# Fitting a nanobody to the helices of FliS

The surface this nanobody covers is made of helices, where leucines, alanines and aromatic rings lie among acidic side chains. It belongs to FliS, a flagellar secretion chaperone from Oceanospirillales.

The target sequence: MSTTPTDLYKSVEQDNEIPPHERVRMLLNTAITKLERAQQAHKEGDVVGRGELMGDVVTIIGFLQAALDKDQGGEIADNLDALYDYMTRRLGAFYLDQSLDSLVEVGKLLEDMREAWDGVAEQMKDQ

The starting nanobody: DVQLQASGGGSVQAGGSLRLSCVASQNIDQFWVLGWYRQVPGSQRERVALIIRDLPKYAGSVEGRFTISRDNAKNSIYLQMNNLKPEDSAVYYCRAFRLRSYWGQGTQVTVSS

Backbone model:
Amino acid sequence: MSTTPTDLYKSVEQDNEIPPHERVRMLLNTAITKLERAQQAHKEGDVVGRGELMGDVVTIIGFLQAALDKDQGGEIADNLDALYDYMTRRLGAFYLDQSLDSLVEVGKLLEDMREAWDGVAEQMKDQ
Amino acid sequence: DVQLQASGGGSVQAGGSLRLSCVASQNIDQFWVLGWYRQVPGSQRERVALIIRDLPKYAGSVEGRFTISRDNAKNSIYLQMNNLKPEDSAVYYCRAFRLRSYWGQGTQVTVSS
């Protein structure tokens, strides 16, 4: 993906053939990839590149968070909202301590979320 | 499947303290959000406290009085409730969340004035 997060978000939202759960998976995949690239950029001393990639990840998390239907999603949406907020704060902590631990932790959470969404997609097929 | 067993409820005078416990049948590290909720008959269940990793969040009505914690080695979630008020009387439920929610059976807390 060489496009900005906003362009990615618009393209997946405008494509009626992409099911909603696949849109979440596509956004999660892009965030995971960009966060991996941010970790590598940090190791290479590429401060600008790392910053841009981390900014993209925060933007994608923001899209995921904004897409939650808090009125209809109830307790599920409430807990996901709290989890996305946690991820954004953990990424922000990088700027305080310059530790890759923040990026690694958020990356593991995003990967686990992608795995969990695969399970939801399987249950929806059974309906 | 994950089972949660809540305990520690009881009756106490206003100003007193109680500690709720919730023991999971599986490792609680697998869950993204752990929490305590409460419900008074005829009302919606309301969030009391959440913990994500080691970061707690509280409802405004209990902040400063309640403390949520976890012990991964014991697969347990706790709610320390201090300076209890009659309006804290409710059935308290623990919750473990990883898209799917697992709920404890509830434990009654009754606070007398």

Every structure and every change in binding here is predicted, not measured. Residues are numbered sequentially along each chain, without an antibody numbering scheme. Each step makes several substitutions in the parent sequence, meaning the best design so far.

## 1. If the parent sequence acquires R53L+L55Q+F97Y, which way would binding move?

Sharply downward, the prediction says. In the parent, the binder's Arg53 and Leu55, both in CDR2, rest against target Tyr86, while Phe97 in CDR3 lies against target Ile76, Asn79 and Leu80. The variant has no reliable pose. Bringing polar groups into these largely hydrophobic contacts may be costly.

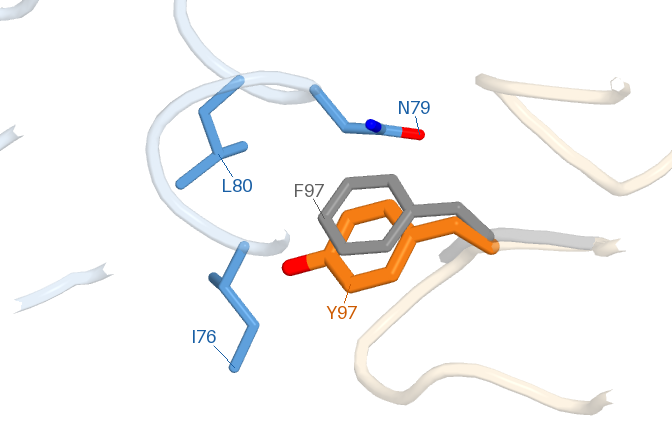
F97Y laid onto the parent's pose, with the old side chain in gray, the new in orange, and target Ile76, Asn79 and Leu80 in blue. These views use one predicted model apiece and draw its polar contacts as dashes; some don't hold up in repeat predictions, and the text doesn't count them.

## 2. Would you keep the R53P+L55D+L99A+R100G variant or drop it?

Drop it; predicted binding suffers badly, and its placement is uncertain. Binder Arg100 has no steady partner to lose, but Leu99 touches target Leu80, Ala116 and Trp117, which alanine is probably too short to span. Proline may also distort CDR2.

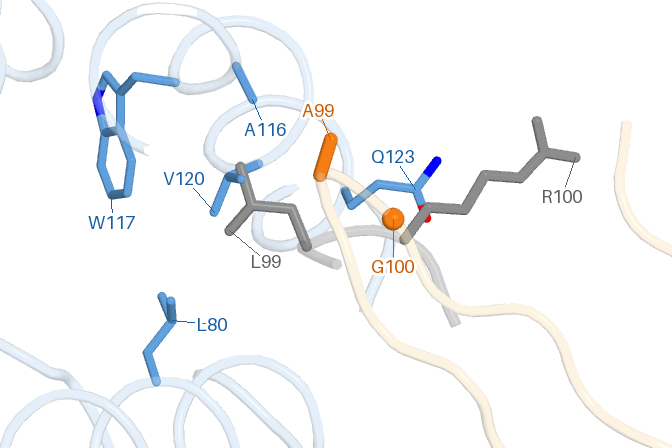
L99A and R100G near target Leu80, Ala116, Trp117 and Val120.

## 3. Does the W32I+L55S+K57R variant lose affinity for the target?

Yes, a great deal of predicted affinity is lost. In CDR1, the binder's Trp32 spreads across target Leu80, Leu83, Met113 and Ala116 and hydrogen-bonds to Asp112. Isoleucine offers neither the broad ring nor the donor. That is a plausible cause, but two CDR2 residues change too, and no dependable pose emerges.

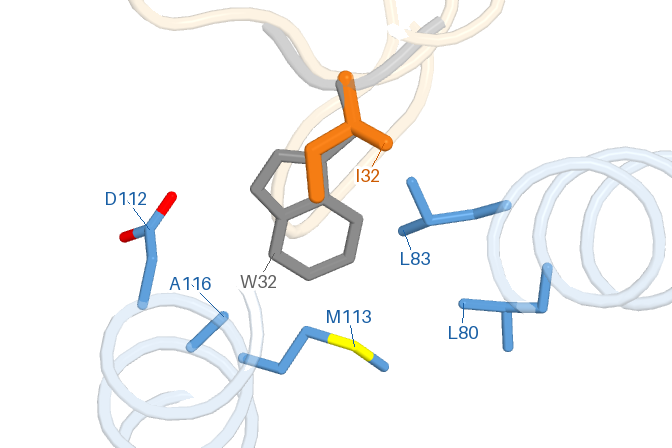
W32I laid onto the parent's pose, beside target Leu80, Leu83, Asp112, Met113 and Ala116.

## 4. Does L55F+R98N+L99F make the binder bind better?

No, it is predicted to bind far worse. The binder's Arg98 forms a salt bridge with target Asp112, which neutral asparagine cannot do. The two phenylalanines may also be too bulky for sites that held leucine, though the complex is too uncertain to show it.

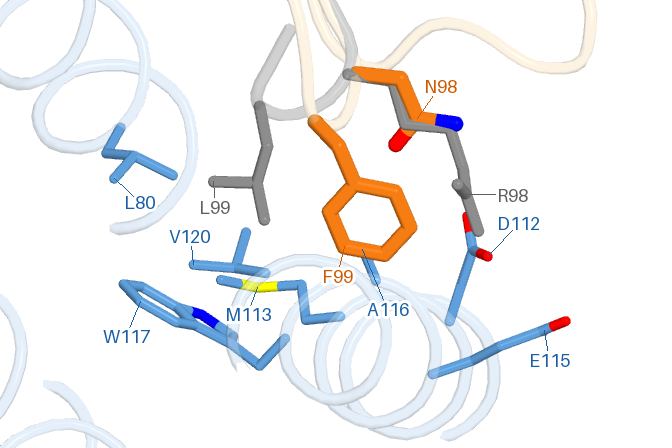
L99F and R98N laid onto the parent's pose, near target Asp112, Ala116 and Trp117.

## 5. What does I52V+K57D+R98K+L99F mean for binding?

Much reduced binding, by prediction, with no trustworthy pose. Valine trims the binder's Ile52, which sits on target Ala82, Leu83 and Tyr86, and Lys98 preserves a positive charge. Binder Lys57 grazes target Asp85, so an aspartate there could be repelled.

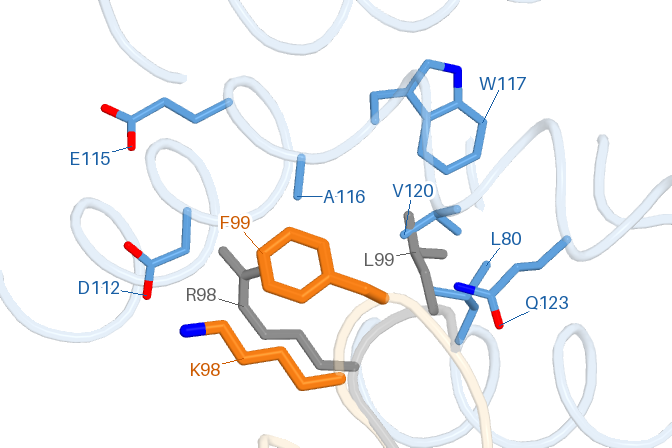
L99F and R98K near target Asp112, Ala116, Trp117 and Val120.

## 6. Would swapping the parent sequence for I52V+L55D+R98K+L99F improve our hit?

No, it is a large predicted setback. The binder's Val52 keeps isoleucine's contacts, Lys98 still pairs with target Asp112, and Asp55 gains a salt bridge to target Arg89. Binder Phe99 trades target Leu80 for Val120. These contacts look reasonable and don't explain the drop.

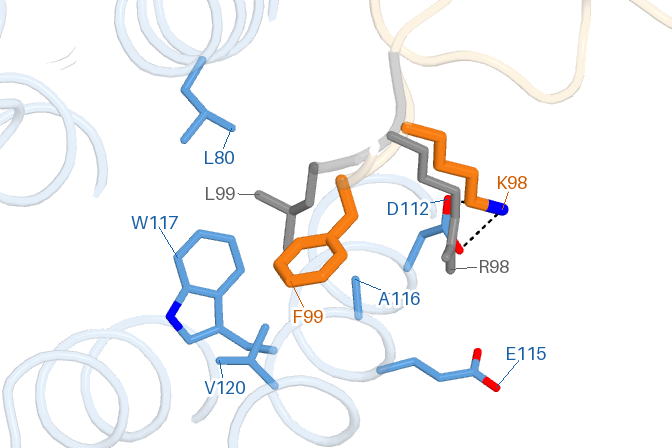
L99F and R98K beside target Leu80, Asp112, Ala116, Trp117 and Val120.

## 7. If the parent sequence acquires R53Q+F97G+R98N+L99K, where would binding go?

Far downward, most likely. The variant finds no convincing position on FliS. Three consecutive CDR3 residues change character: glycine removes the ring lying on target Ile76 and Leu80, asparagine removes the charge facing Asp112, and lysine brings a charge to the hydrophobic patch around Trp117. Any of these could hurt.

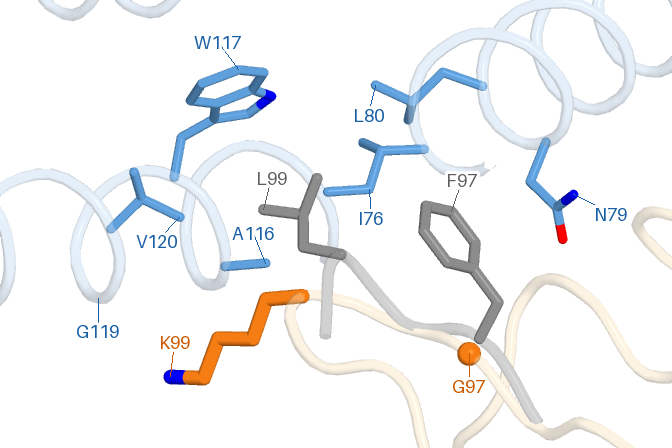
L99K and F97G laid onto the parent's pose, near target Ile76, Leu80, Ala116 and Trp117.

## 8. Is R53K+R95K+F97Y+R98M one to keep or to drop?

Drop it; computed binding falls steeply, and the pose is unresolved. The binder's Arg95 hydrogen-bonds to the backbone of target Glu75. Lysine keeps the charge here and at position 53, but lacks arginine's flat, branched tip. With Tyr97 added and the charge at 98 gone, no single cause stands out.

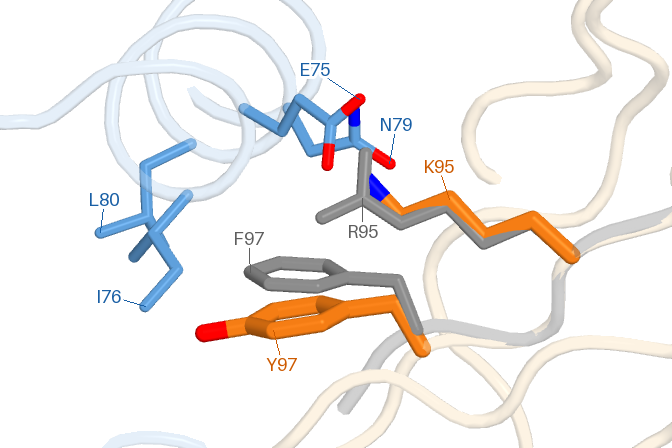
F97Y and R95K laid onto the parent's pose, beside target Glu75, Ile76, Asn79 and Leu80.

## 9. Does the V33T+L55M+R95M+L99V variant lose affinity?

No, it gains predicted affinity and becomes the parent sequence. The binder's Thr33 hydrogen-bonds to target Asn79, where valine only made contact. Binder Met55 stays on target Tyr86, and the smaller Val99 keeps only Ala116.

Binder Met95 gives up target Glu75, which binder Ser101 now hydrogen-bonds instead. The framework's Arg47 also loses its salt bridge to target Asp78. Methionine may be easier to bury than a charged arginine, but no substitution can be credited alone.

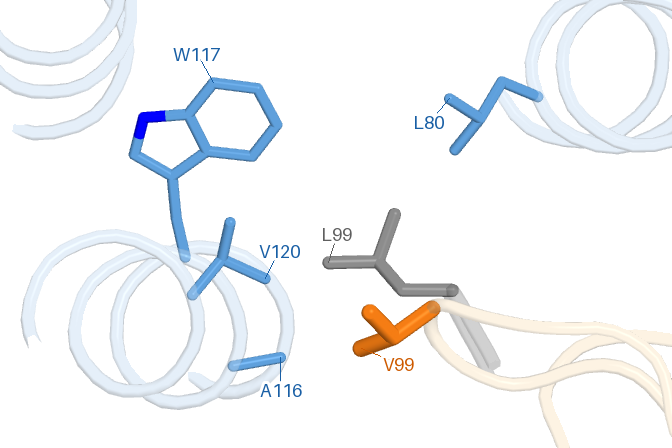
L99V near target Leu80, Ala116, Trp117 and Val120.

## 10. Does L50V+I52G+S101L improve binding?

No, modelled binding is much worse, with no credible pose. Binder Leu50 makes only glancing contact, but glycine at 52 removes the side chain covering target Ala82, Leu83 and Tyr86. Leucine at 101 cannot supply serine's hydrogen bond to target Glu75.

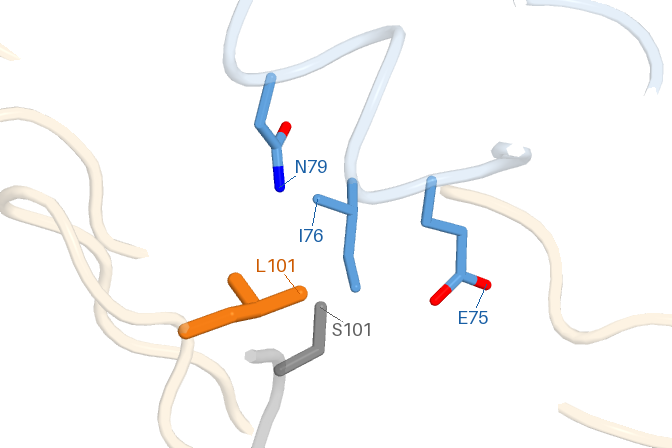
S101L near target Glu75, Ile76 and Asn79.

## 11. What is the consequence of L50V+I52V+F97I+S101R?

A large reduction in expected binding. Isoleucine at binder position 97 is still hydrophobic, but may not reproduce a flat ring's fit against target Ile76, Asn79 and Leu80. Binder Arg101 could in principle pair with target Glu75, though the pose is too doubtful to tell.

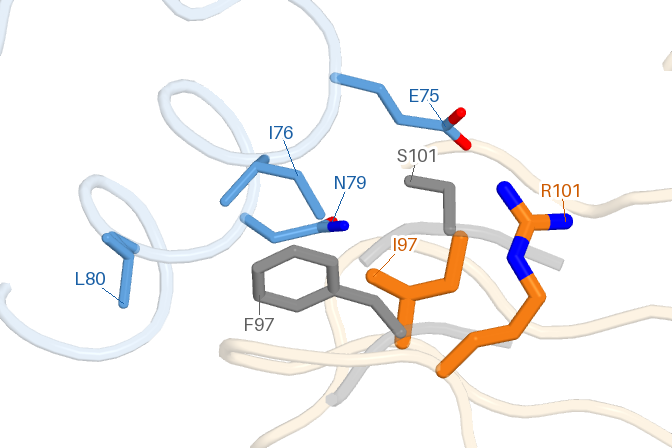
F97I and S101R beside target Glu75, Ile76, Asn79 and Leu80.

## 12. Would I52Y+R53D+V99A be an improvement on the parent sequence?

No, the prediction is a major setback. The binder's Arg53 lies against target Tyr86 and Leu109, whereas Asp53 puts a negative charge near target Glu105, probably causing repulsion. Binder Tyr52 reaches target Leu109 but leaves Ala82, and Ala99 only skims the surface. The framework's Tyr37 shifts its hydrogen bond from target Asn79 to Asp78.

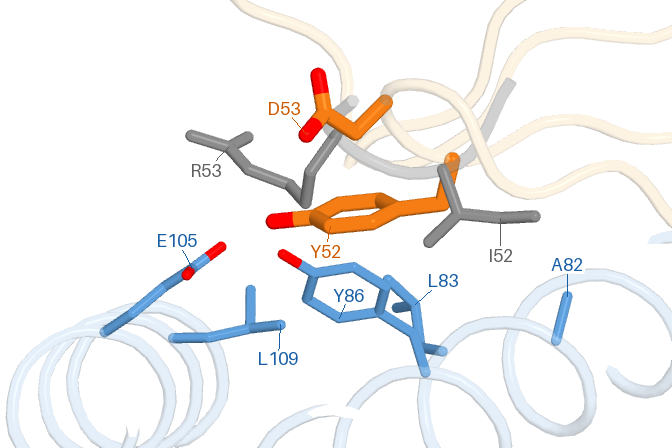
I52Y and R53D among target Ala82, Leu83, Tyr86, Glu105 and Leu109.

## 13. With T33V+M55D+M95R+V99G in the parent sequence, which way would binding move?

Most likely a long way down. Positions 33 and 95 revert to their starting residues. The binder's Asp55, Arg95 and Arg53 form salt bridges with target Arg89, Glu75 and Glu105, respectively, and Gly99 makes a backbone hydrogen bond to target Val120.

Meanwhile, binder Trp32 and Ser101 lose their hydrogen bonds, and valine's contact with target Ala116 goes. Exposed salt bridges compete with water and may not repay such losses.

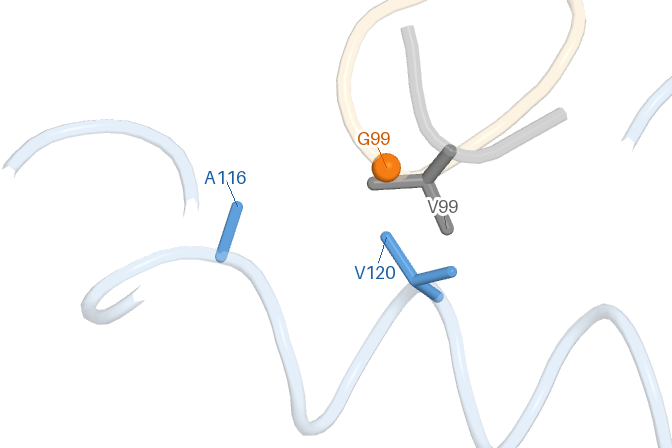
V99G near target Ala116 and Val120.

## 14. Would you keep or drop I52H+D54W+V99M+S101R?

Drop it; predicted binding suffers, though less severely than in the previous step. The binder's Trp54 replaces an acid near target Glu105 and lands on Tyr86. Binder Met99 extends to target Trp117 and Val120, and Arg101 pairs with Glu75.

However, binder His52 leaves target Leu83 and Tyr86, and binder Thr33 and Tyr37 both stop hydrogen-bonding to target Asn79. Those central losses may outweigh gains at the edges.

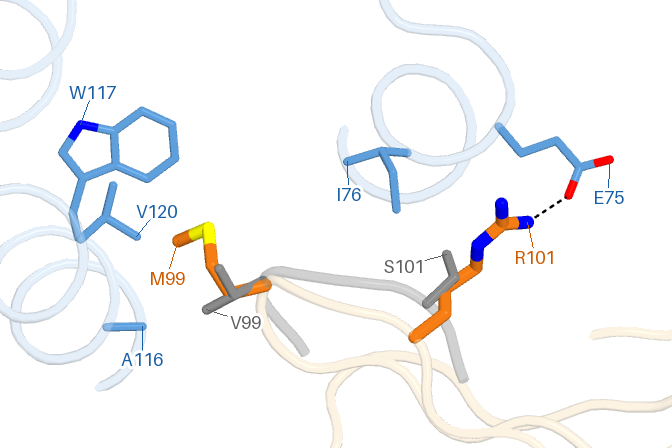
V99M and S101R near target Glu75, Ala116, Trp117 and Val120.

## 15. Does R53S+M95F+R98H+S101T cost affinity?

Yes, the computed loss is large, and no clear pose remains. Serine at binder position 53 lacks arginine's reach along target Tyr86, and mostly neutral histidine at 98 is a poor salt-bridge partner for target Asp112. Binder Phe95 may also crowd the space near target Asn79.

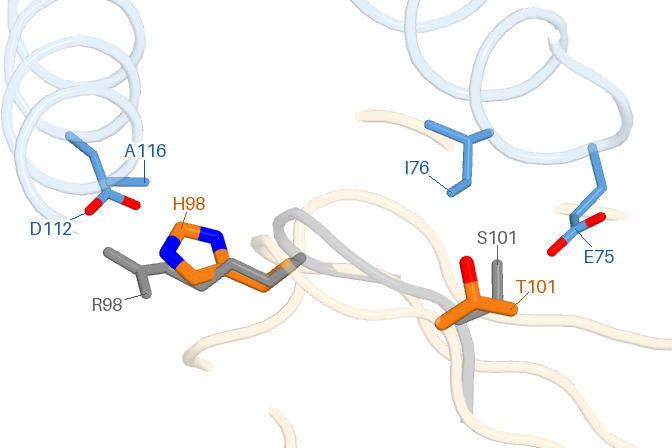
S101T and R98H laid onto the parent's pose, near target Glu75, Ile76, Asp112 and Ala116.

## 16. Does T33V+I52V+R98K make the binder bind better?

Yes, predicted binding goes up, and this becomes the parent sequence. The binder's Val33 rests on target Asn79 without threonine's hydrogen bond, Val52 still covers target Ala82, Leu83 and Tyr86, and Lys98 only brushes Asp112.

The new contacts appear elsewhere: binder Tyr37 hydrogen-bonds to the backbone of target Glu75, Arg47 meets target Asp78, and Leu50 settles on target Ala82. Perhaps the substitutions together let the nanobody sit more snugly.

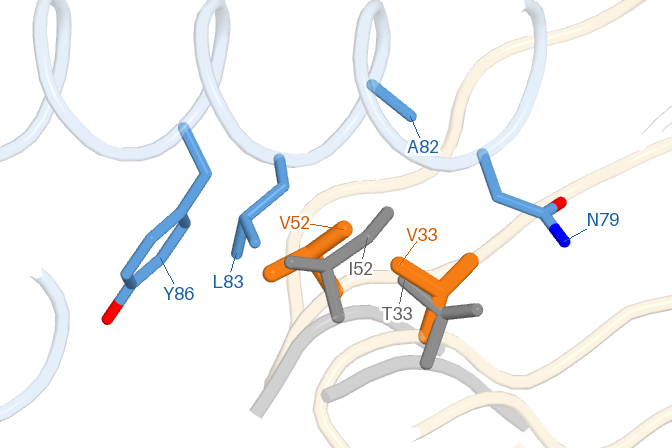
I52V and T33V beside target Asn79, Ala82, Leu83 and Tyr86.

## 17. How does L50K+M55P+F97Y affect binding?

It is predicted to reduce binding greatly. The binder's Met55 now lies along target Asp85, Tyr86 and Arg89, and proline holds none of them. Binder Lys50 and Tyr97 keep their predecessors' partners, but bring polar groups into the interface. Although binder Arg47 regains its salt bridge, Tyr37 loses its hydrogen bonds to target Glu75 and Asn79, which suggests a disturbed fit.

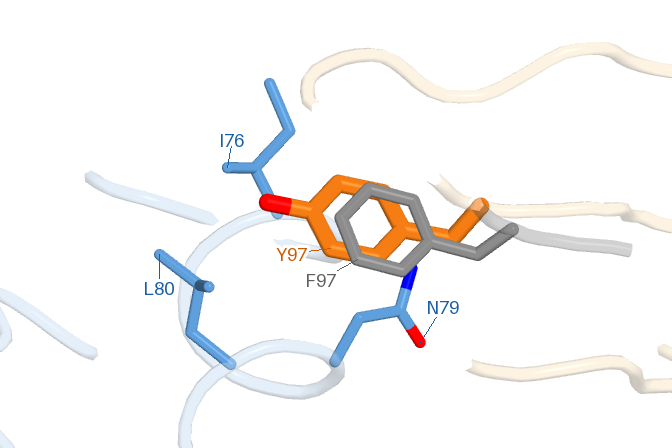
F97Y against target Ile76, Asn79 and Leu80.

## 18. Would trading the parent sequence for L50I+V52I+K98R+S101Q improve our hit?

No, it is a lateral change in predicted binding, so the parent stays. The binder's Ile52 covers the same residues as valine, and Arg98 restores the salt bridge to target Asp112. Binder Ile50 loosens on target Ala82, while Gln101 touches target Glu75 without serine's hydrogen bond. Gains and losses appear to cancel.

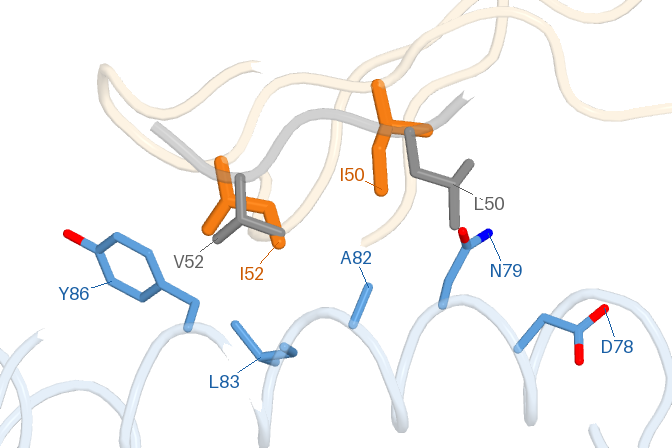
V52I and L50I near target Asp78, Asn79, Ala82, Leu83 and Tyr86.

## 19. If the parent sequence acquires R53Y+K57R+F97L, which way would binding move?

Steeply downward, most likely, with no reliable pose. In this parent, binder Arg53 pairs with target Glu105, which tyrosine cannot do by charge. Binder Lys57 bridges to target Asp81 and Asp85, an arrangement arginine might alter. Leucine at 97 removes the ring from target Ile76 and Leu80.

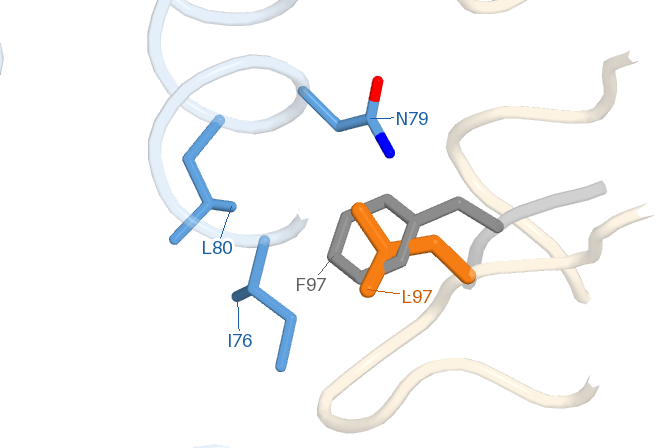
F97L laid onto the target's Ile76, Asn79 and Leu80.

## What FliS wants from a binder

The best design comes from step 16: DVQLQASGGGSVQAGGSLRLSCVASQNIDQFWVLGWYRQVPGSQRERVALIVRDMPKYAGSVEGRFTISRDNAKNSIYLQMNNLKPEDSAVYYCMAFKVRSYWGQGTQVTVSS

It differs from the start by I52V+L55M+R95M+R98K+L99V, has a confidently modelled interface, and is predicted to bind far better.

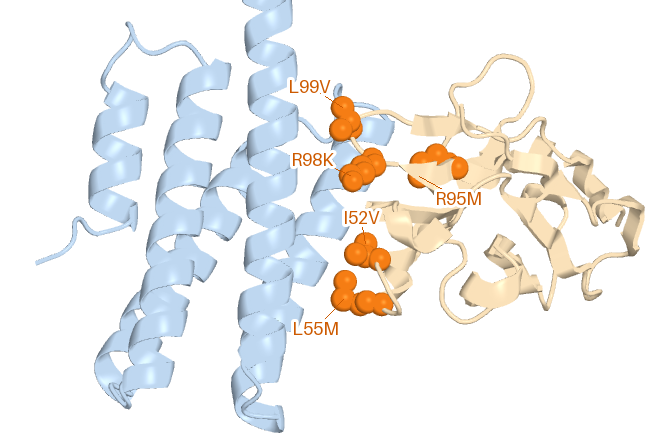
The final complex, with FliS in pale blue, the nanobody in pale orange, and side chains that differ from the start as orange spheres.

The predictions favor a hydrophobic center: binder Trp32 on target Leu83 and Met113, Phe97 on target Ile76 and Leu80, and valine or isoleucine at 52 on target Ala82, Leu83 and Tyr86. Uncharged side chains suit the binder's other positions here, with methionine at 55 and 95 and valine at 33 and 99.

Around that center, they favor partners for the target's polar residues: binder Arg53 for Glu105, Lys57 for Asp81 and Asp85, Tyr37 for Glu75 and Asn79, and Ser101 for Glu75. Either lysine or arginine works at 98 in the models.

They argue against replacing binder Trp32, Arg53 or Phe97, putting glycine or a ring at 52, or placing acids at 53, 55 or 57. These changes always came with others, so each warning is an inference. Extra salt bridges do not reliably improve predicted binding, and seem a poor reason to disturb the central fit.